User: The target is a putative conserved small protein from Congregibacter.

Target sequence: MADSPEREQRRADFLAQTARIPFAELQRYFAAGRLVLVSDDLDLIEVAVQLSEDNAPQFEAWLQDGLLGGVSDELATRWLVDEGMLWAVVADPWVLVQLRDAGAGAAAPDV

Starting nanobody, numbered sequentially: QVQLQESGGGLVQPGGSLRLSCAASGSTIRNSIVGWYRQAPGKQREPVAISYTERLINYAEPVKGRFTISRDNAQNKVYLQMNSLKPEDTAVYYCWLWLFNPSSESWGQGTQVTVSS

Structure prediction before any mutation:
């Protein structure tokens, strides 16, 4: 099923801002309560697109299924110590983050 | 230490309106998921309106088109505008807040809404 031109542009925009960065650079967003951890089972860019399209039912389903969630103090501390790298994209008001091979030297997420 | 205090409940005739208010303290609602739940006597507490962001909102099917959730981030308050009230809307209404970092859930004490002629 082909995406509309508008959705394809939003996907491209999110992909362009997606970066793999150290958690230390995300720490201010964690402190502000803005980080949302995205399961490796989901496409980070698709999550950003669905949020930008105000798809509340899909977002609710992902939260209920445990595919989106918060970051615990314990996990955040571990990432600081281990110098963890995360894929990150802004989907206002949140910063979506994903580990996907961040600690194992793996390739960037596909779109 | 998030504290939530509801107000605005009361007795109203069918077809009437009420506006519930929830004042939050101990954390800002700006980066929180907020919402309203209700519990009728003998029933399980159920979601009514959940605001994931200012725009990303889900309503329970029985209240769609009649209830509107909104936020005032400057005053740290959440509202529920309830229009076209029906007897089946009679319940205790609870303000609810969820934080992501670290994950935590907070509930208000509840406010009674009674719809009766």

Advisor: All structures and effects described here are computed predictions, and none is confirmed by experiment.

User: The first round makes L56M and W98R in the nanobody. L56, in CDR2, rests against target D54, N55, A56 and F59, while W98, in CDR3, has no lasting contact. What happens?

Advisor: The pair is predicted to stabilize the complex greatly and becomes the working design. M56 keeps leucine's contacts and adds target L51, R98 grazes target L63, and binder Y52 gains target A56. Methionine's longer, flexible chain probably reaches further into this hydrophobic patch, though the two substitutions share the credit.

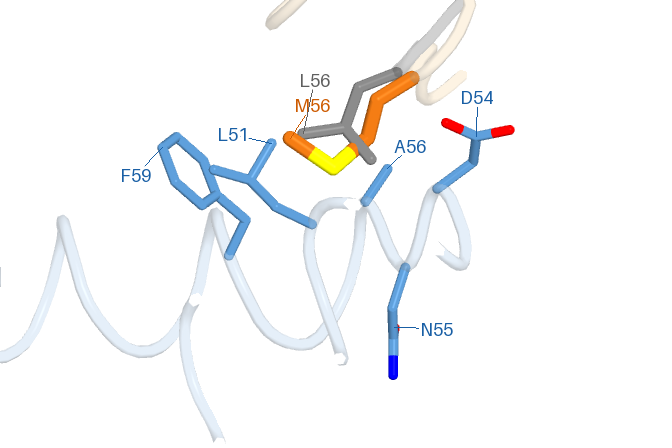
L56M is shown by target L51, D54, N55, A56 and F59, with the old side chain gray, the new one orange and target residues blue. Each close-up shows one of several predicted models, with close polar atoms joined by dashes; a bond that most other predictions lack is treated as absent in the text.

User: What about Y52I? This CDR2 tyrosine lies against target A56, F59, E60 and L63, and hydrogen bonds to E60.

Advisor: It is predicted to be severely damaging, leaving no reliable binding pose. Isoleucine is hydrophobic but lacks the broad ring and the hydroxyl, and both plausibly matter on this target helix.

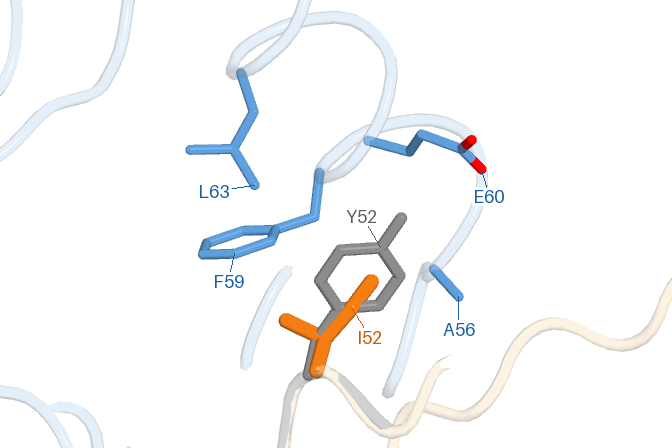
Y52I is laid onto the earlier pose beside target A56, F59, E60 and L63.

User: Next come S32W and M56W. S32, in CDR1, brushes target W94, and M56 sits against target L51, D54, N55, A56 and F59.

Advisor: Predicted affinity is far lower, and the nanobody has no dependable placement. Two bulky indole rings may crowd the interface, but either could be responsible.

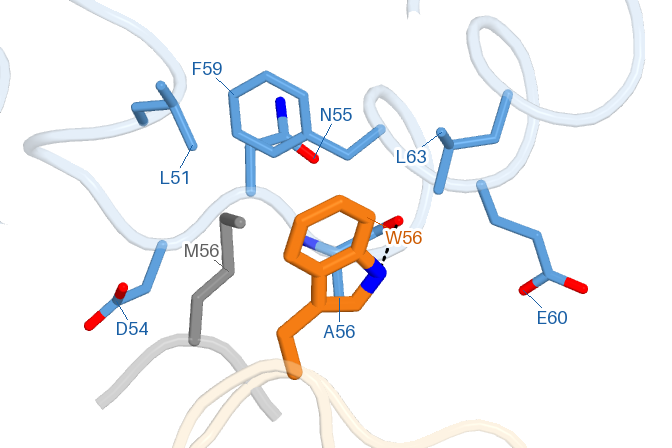
M56W appears with target L51, D54, N55, A56, F59, E60 and L63.

User: Suppose Y52L, on the target's F59 helix, comes with F100G. In CDR3, F100 contacts target V36, L63, G69, G70 and W94, and makes a backbone hydrogen bond with V71.

Advisor: That variant underperforms badly in silico, with no trustworthy pose. It removes two aromatic rings at once, which probably costs much of the buried surface.

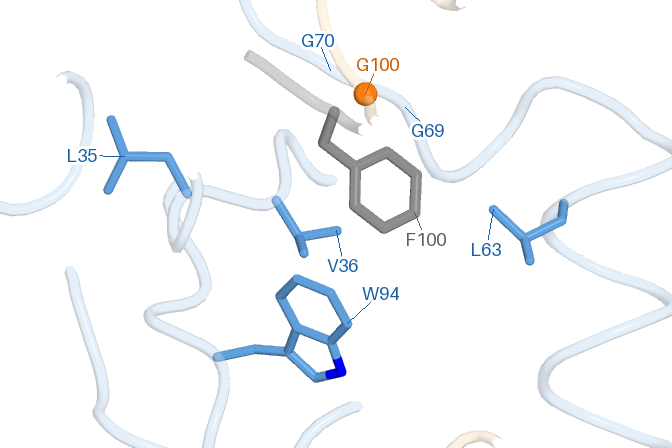
F100G is overlaid on the earlier pose among target L35, V36, L63, G69, G70 and W94.

User: How does M56Q fare alone, replacing the methionine beside target L51 and F59?

Advisor: It is predicted to destabilize the complex sharply, and no clear pose emerges. Glutamine is about as long as methionine, so its polar amide is the likely problem next to those greasy side chains.

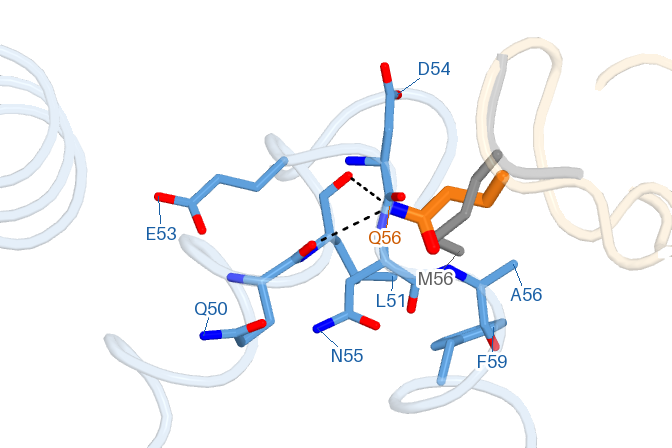
M56Q is shown near target L51, D54, N55, A56 and F59.

User: And R30H? This CDR1 arginine only skims target P93.

Advisor: Predicted affinity drops steeply, and the pose becomes uncertain. So faint a contact does not explain the loss. The working design keeps R30.

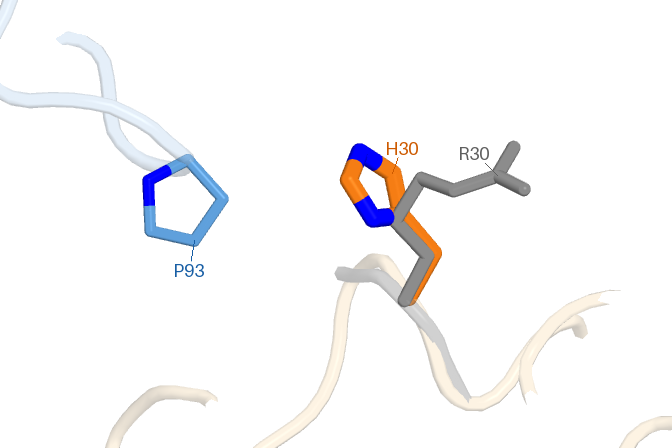
R30H is superimposed on the earlier pose beside target P93.

User: The next round pairs Y52T with T53N in CDR2. Y52 covers the target helix around E60, and T53 leans on target P93.

Advisor: Together they are predicted to be highly damaging, and the complex has no convincing arrangement. Threonine has a hydroxyl but is probably too short to replace tyrosine. The effect of T53N cannot be separated out.

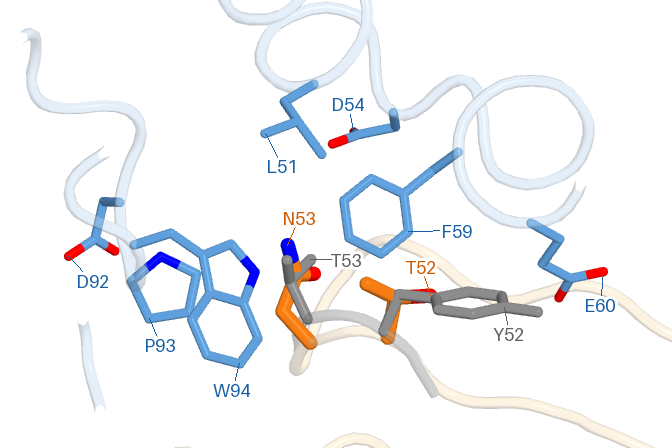
Y52T and T53N appear with target L51, D54, F59, E60, P93 and W94.

User: What if I57Y accompanies F100G? I57, in CDR2, just reaches target A56, while F100 nestles between target V36, L63 and W94.

Advisor: This underperforms the working design by a wide margin in silico. Y57 still only grazes target A56, and G100 makes faint contact with target G33, L35, G70 and V71. Binder N101 also loses its hold on target L35 and its hydrogen bonds to the R34 and L35 backbone. Glycine likely empties the hydrophobic site and loosens the neighboring loop.

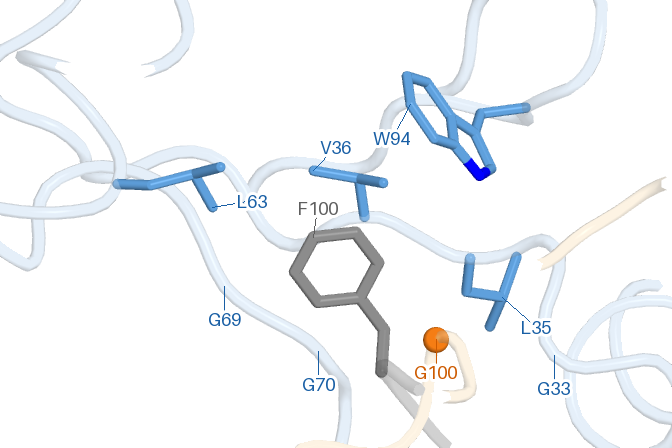
F100G is shown amid target G33, L35, V36, L63, G69, G70 and W94.

User: Now take M56N with N101L. M56 occupies the target's L51 and F59 patch. N101, in CDR3, touches target F30, G33 and L35 and hydrogen bonds to the backbone of R34 and L35.

Advisor: A large destabilization is predicted, without a credible pose. Asparagine brings a short polar group to a hydrophobic patch, and leucine's side chain cannot hydrogen bond. Either mismatch might account for it.

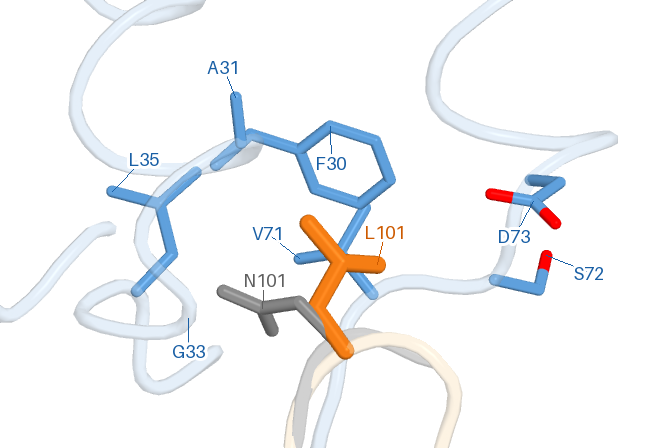
N101L is placed on the earlier pose near target F30, A31, G33, L35, V71 and D73.

User: How about N58A and F100L? N58, in CDR2, hydrogen bonds to target E60, and F100 fills the site lined by target V36, L63 and W94.

Advisor: They are predicted to be tolerated, with essentially no change, so the working design stays. A58 brushes target A56, and L100 lightly touches target V36, L63, G70 and V71. Binder N101 trades its hydrogen bond to the target's R34 backbone for one to V71. Apparently the N58 bond is dispensable in this combination, and leucine supplies enough hydrophobic bulk.

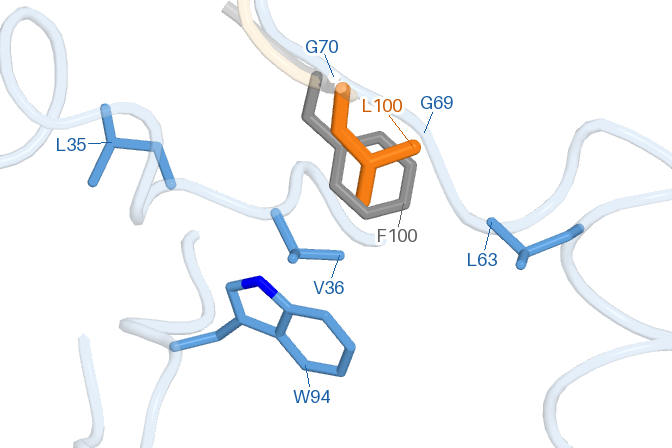
F100L sits among target L35, V36, L63, G69, G70 and W94.

User: What does F100K do alone, at that same site by target V36 and W94?

Advisor: Predicted affinity is much lower, and the nanobody adopts a different pose. K100 now hydrogen bonds to the backbone of target A16 and T18 and rests on A19. The original site probably cannot bury a charge, and these new contacts do not compensate.

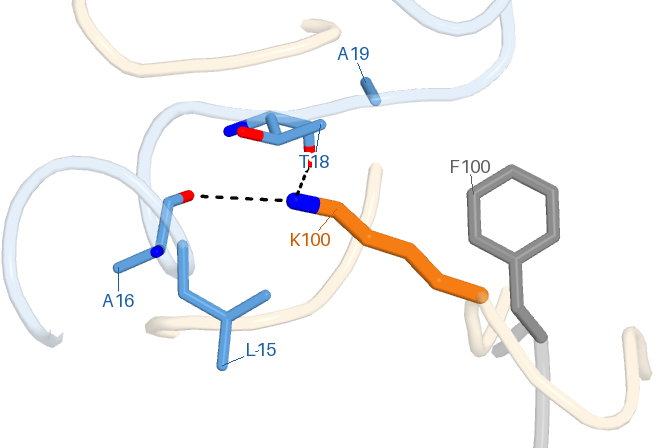
F100K is shown by target L15, A16, T18 and A19, with the old binder laid onto the new pose.

User: Consider I33F with Y52W. I33, in CDR1, is in slight contact with target L63 and W94, and Y52 both packs on the target helix and bonds to E60.

Advisor: The combination is predicted to be very damaging. F33 presses against target F59, L63 and W94, and W52 keeps F59, E60 and L63 but loses A56 and the hydrogen bond. Binder F100 gains target F59 but loses its V71 backbone bond, while binder N101 leaves target F30 and G33. The added bulk seems to displace CDR3, so new packing comes at a cost elsewhere.

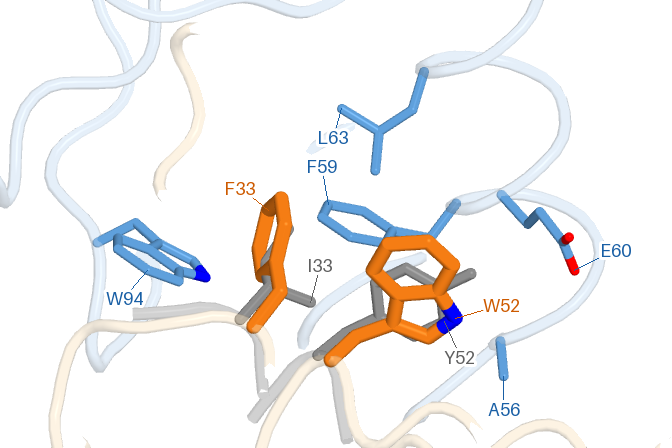
Y52W and I33F appear beside target A56, F59, E60, L63 and W94.

User: And Y52E alone, in place of the ring next to target F59 and E60?

Advisor: It underperforms heavily in silico and yields no reliable pose. Glutamate gives up the aromatic surface and would put a negative charge near target E60, likely replacing a hydrogen bond with repulsion.

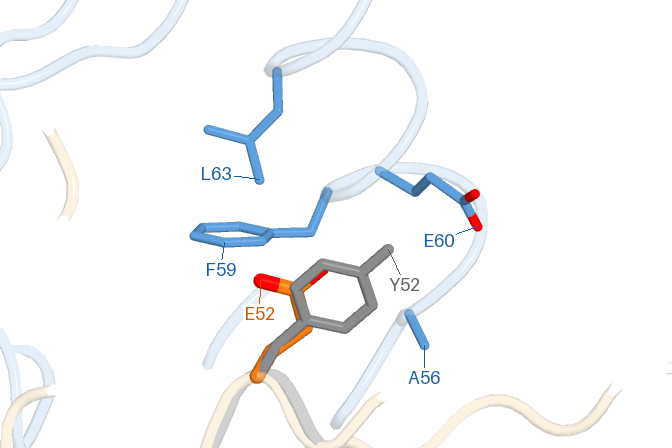
Y52E is modelled on the earlier pose against target A56, F59, E60 and L63.

User: Next are N31G and M56L. N31, in CDR1, touches target R34 and hydrogen bonds to the target's A32 backbone, and M56 reaches target L51.

Advisor: Predicted affinity is lower. G31 forms a backbone hydrogen bond to target W94 instead. L56 retains target D54, N55, A56 and F59 but misses L51, and binder Y52 loses target A56. Leucine's shorter reach may contribute, as may the lost asparagine contacts.

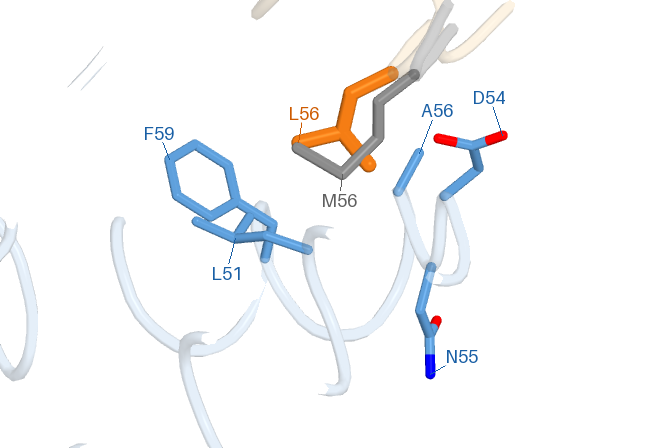
M56L is shown with target L51, D54, N55, A56 and F59.

User: What of Y52V with F100W? Y52 lies along the target's F59 helix, and F100 sits between target V36, L63 and W94.

Advisor: They are predicted to destabilize the complex severely, leaving its geometry unresolved. Valine probably covers too little of the helix, as with isoleucine. That could mask whatever tryptophan does at position 100.

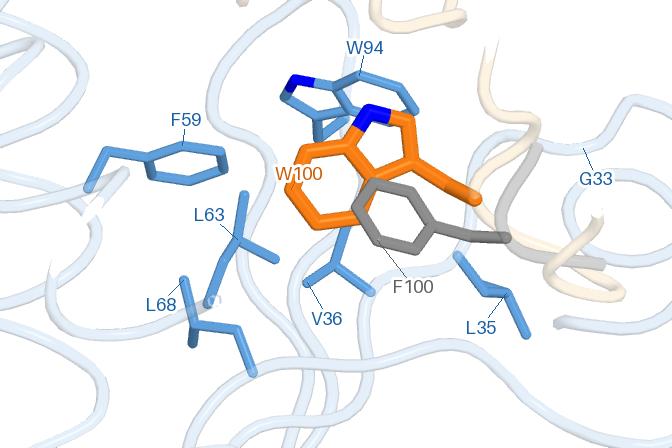
F100W is set onto the earlier pose near target L35, V36, F59, L63 and W94.

User: Now T28I joins M56L. T28, in CDR1, has no persistent target contact, while M56 spans target L51 to F59.

Advisor: This pair underperforms in silico. I28 makes no steady contact either, and binder N31 loses target R34. Again L56 falls short of target L51, and binder Y52 loses target A56. The repeated pattern suggests that methionine fits better, although M56L never appears alone.

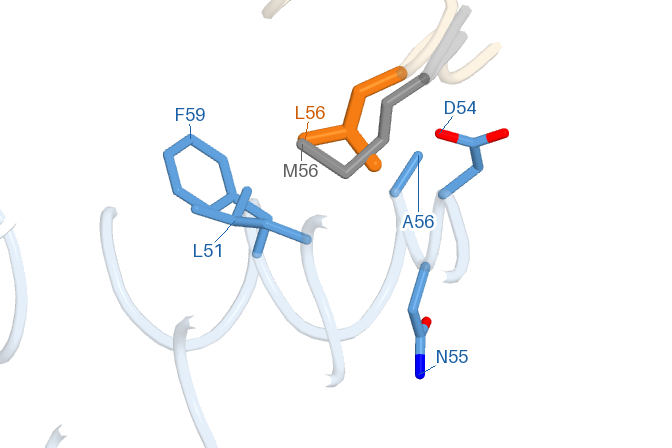
M56L appears against target L51, D54, N55, A56 and F59.

User: How do S32A and S103V fare? S32 lightly meets target W94, and S103, in CDR3, has no stable contact.

Advisor: They are predicted to be advantageous, and both enter the working design. A32 makes no lasting contact, while V103 rests on D110 and V111 at the end of the target chain. Valine's extra nonpolar surface may help, though neither substitution is isolated.

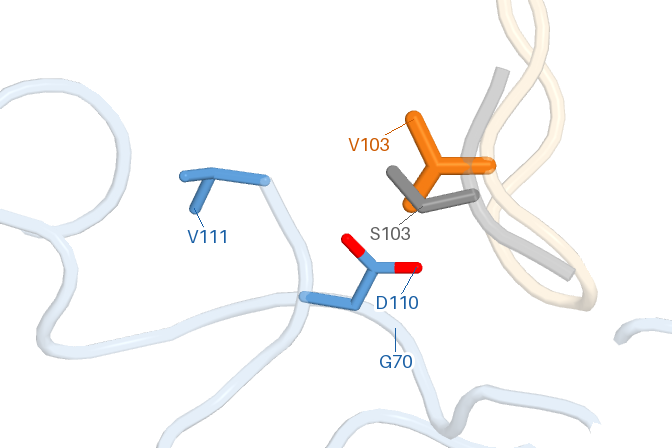
S103V is shown with target G70, D110 and V111.

User: On that design, what about R30K and Y52L? R30 grazes target P93, and Y52 still covers the target helix and bonds to E60.

Advisor: Predicted affinity falls drastically, with no well-defined pose. Lysine preserves the charge, so losing tyrosine's ring and hydroxyl is the likelier cause. Still, R30H shows that position 30 can be sensitive too.

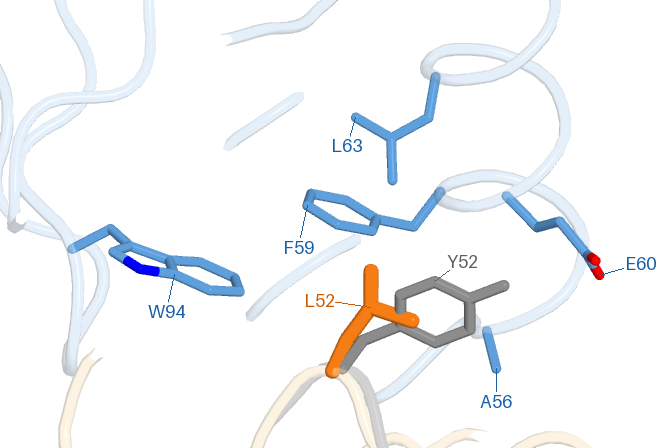
Y52L is laid over the earlier pose beside target A56, F59, E60, L63 and W94.

User: And N101Y? Here N101 touches target F30, G33 and L35 and hydrogen bonds to the backbone of L35 and V71.

Advisor: It outperforms the working design in silico and is carried forward. Y101 lies against target F30, A31 and D73 and hydrogen bonds to D73. Binder I33 stops packing against target W94, as does binder R55 against target D54. Tyrosine's ring and more distant hydroxyl appear to outweigh those losses and the surrendered backbone bonds.

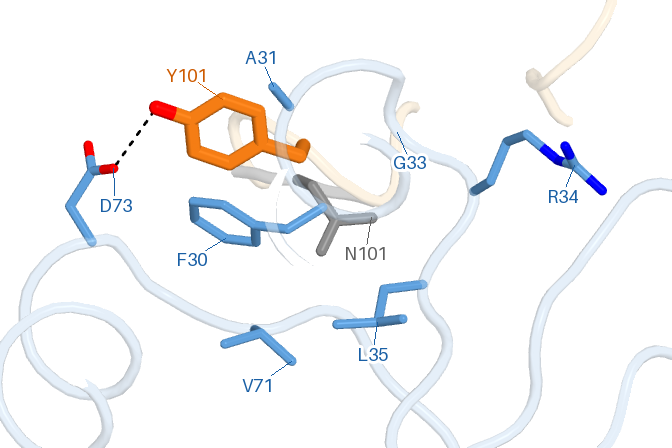
N101Y appears among target F30, A31, G33, R34, L35, V71 and D73.

User: Which design is best overall?

Advisor: The one carrying S32A, L56M, W98R, N101Y and S103V. Its predicted affinity is far higher than the starting nanobody's, and its interface is modelled with confidence.

Final sequence: QVQLQESGGGLVQPGGSLRLSCAASGSTIRNAIVGWYRQAPGKQREPVAISYTERMINYAEPVKGRFTISRDNAQNKVYLQMNSLKPEDTAVYYCWLRLFYPVSESWGQGTQVTVSS

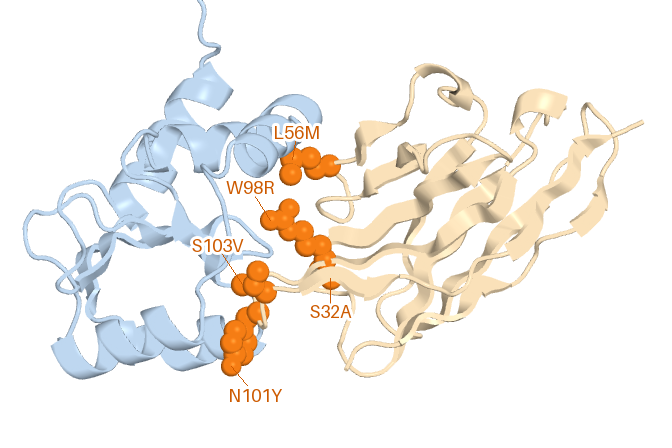
The whole final complex shows the target in pale blue, the binder in pale orange and the side chains that differ from the start as orange spheres.

User: What does this target want from a binder?

Advisor: The predictions favor hydrophobic packing edged with hydrogen bonds. In CDR2, position 52 prefers tyrosine, which covers target A56, F59 and L63 and bonds to E60. Position 56 prefers methionine, flexible and nonpolar enough to reach target L51.

In CDR3, position 100 wants a sizable hydrophobe by target V36, L63 and W94. Phenylalanine fits, and leucine is tolerated alongside N58A. Position 101 favors tyrosine, lying on target F30 and A31 and bonding to D73. V103 may help, but its partner shifts to target G70 in the final model, so its role is less certain.

Around this core, binder N31 bonds to the target's A32 backbone, binder T53 rests on target P93 and W94, and binder R55 forms a salt bridge with target D54.

The predictions argue against replacing Y52, putting polar side chains at 56, placing glycine or lysine at 100, or adding several bulky rings together. They also favor keeping R30, even though its contacts do not reveal why.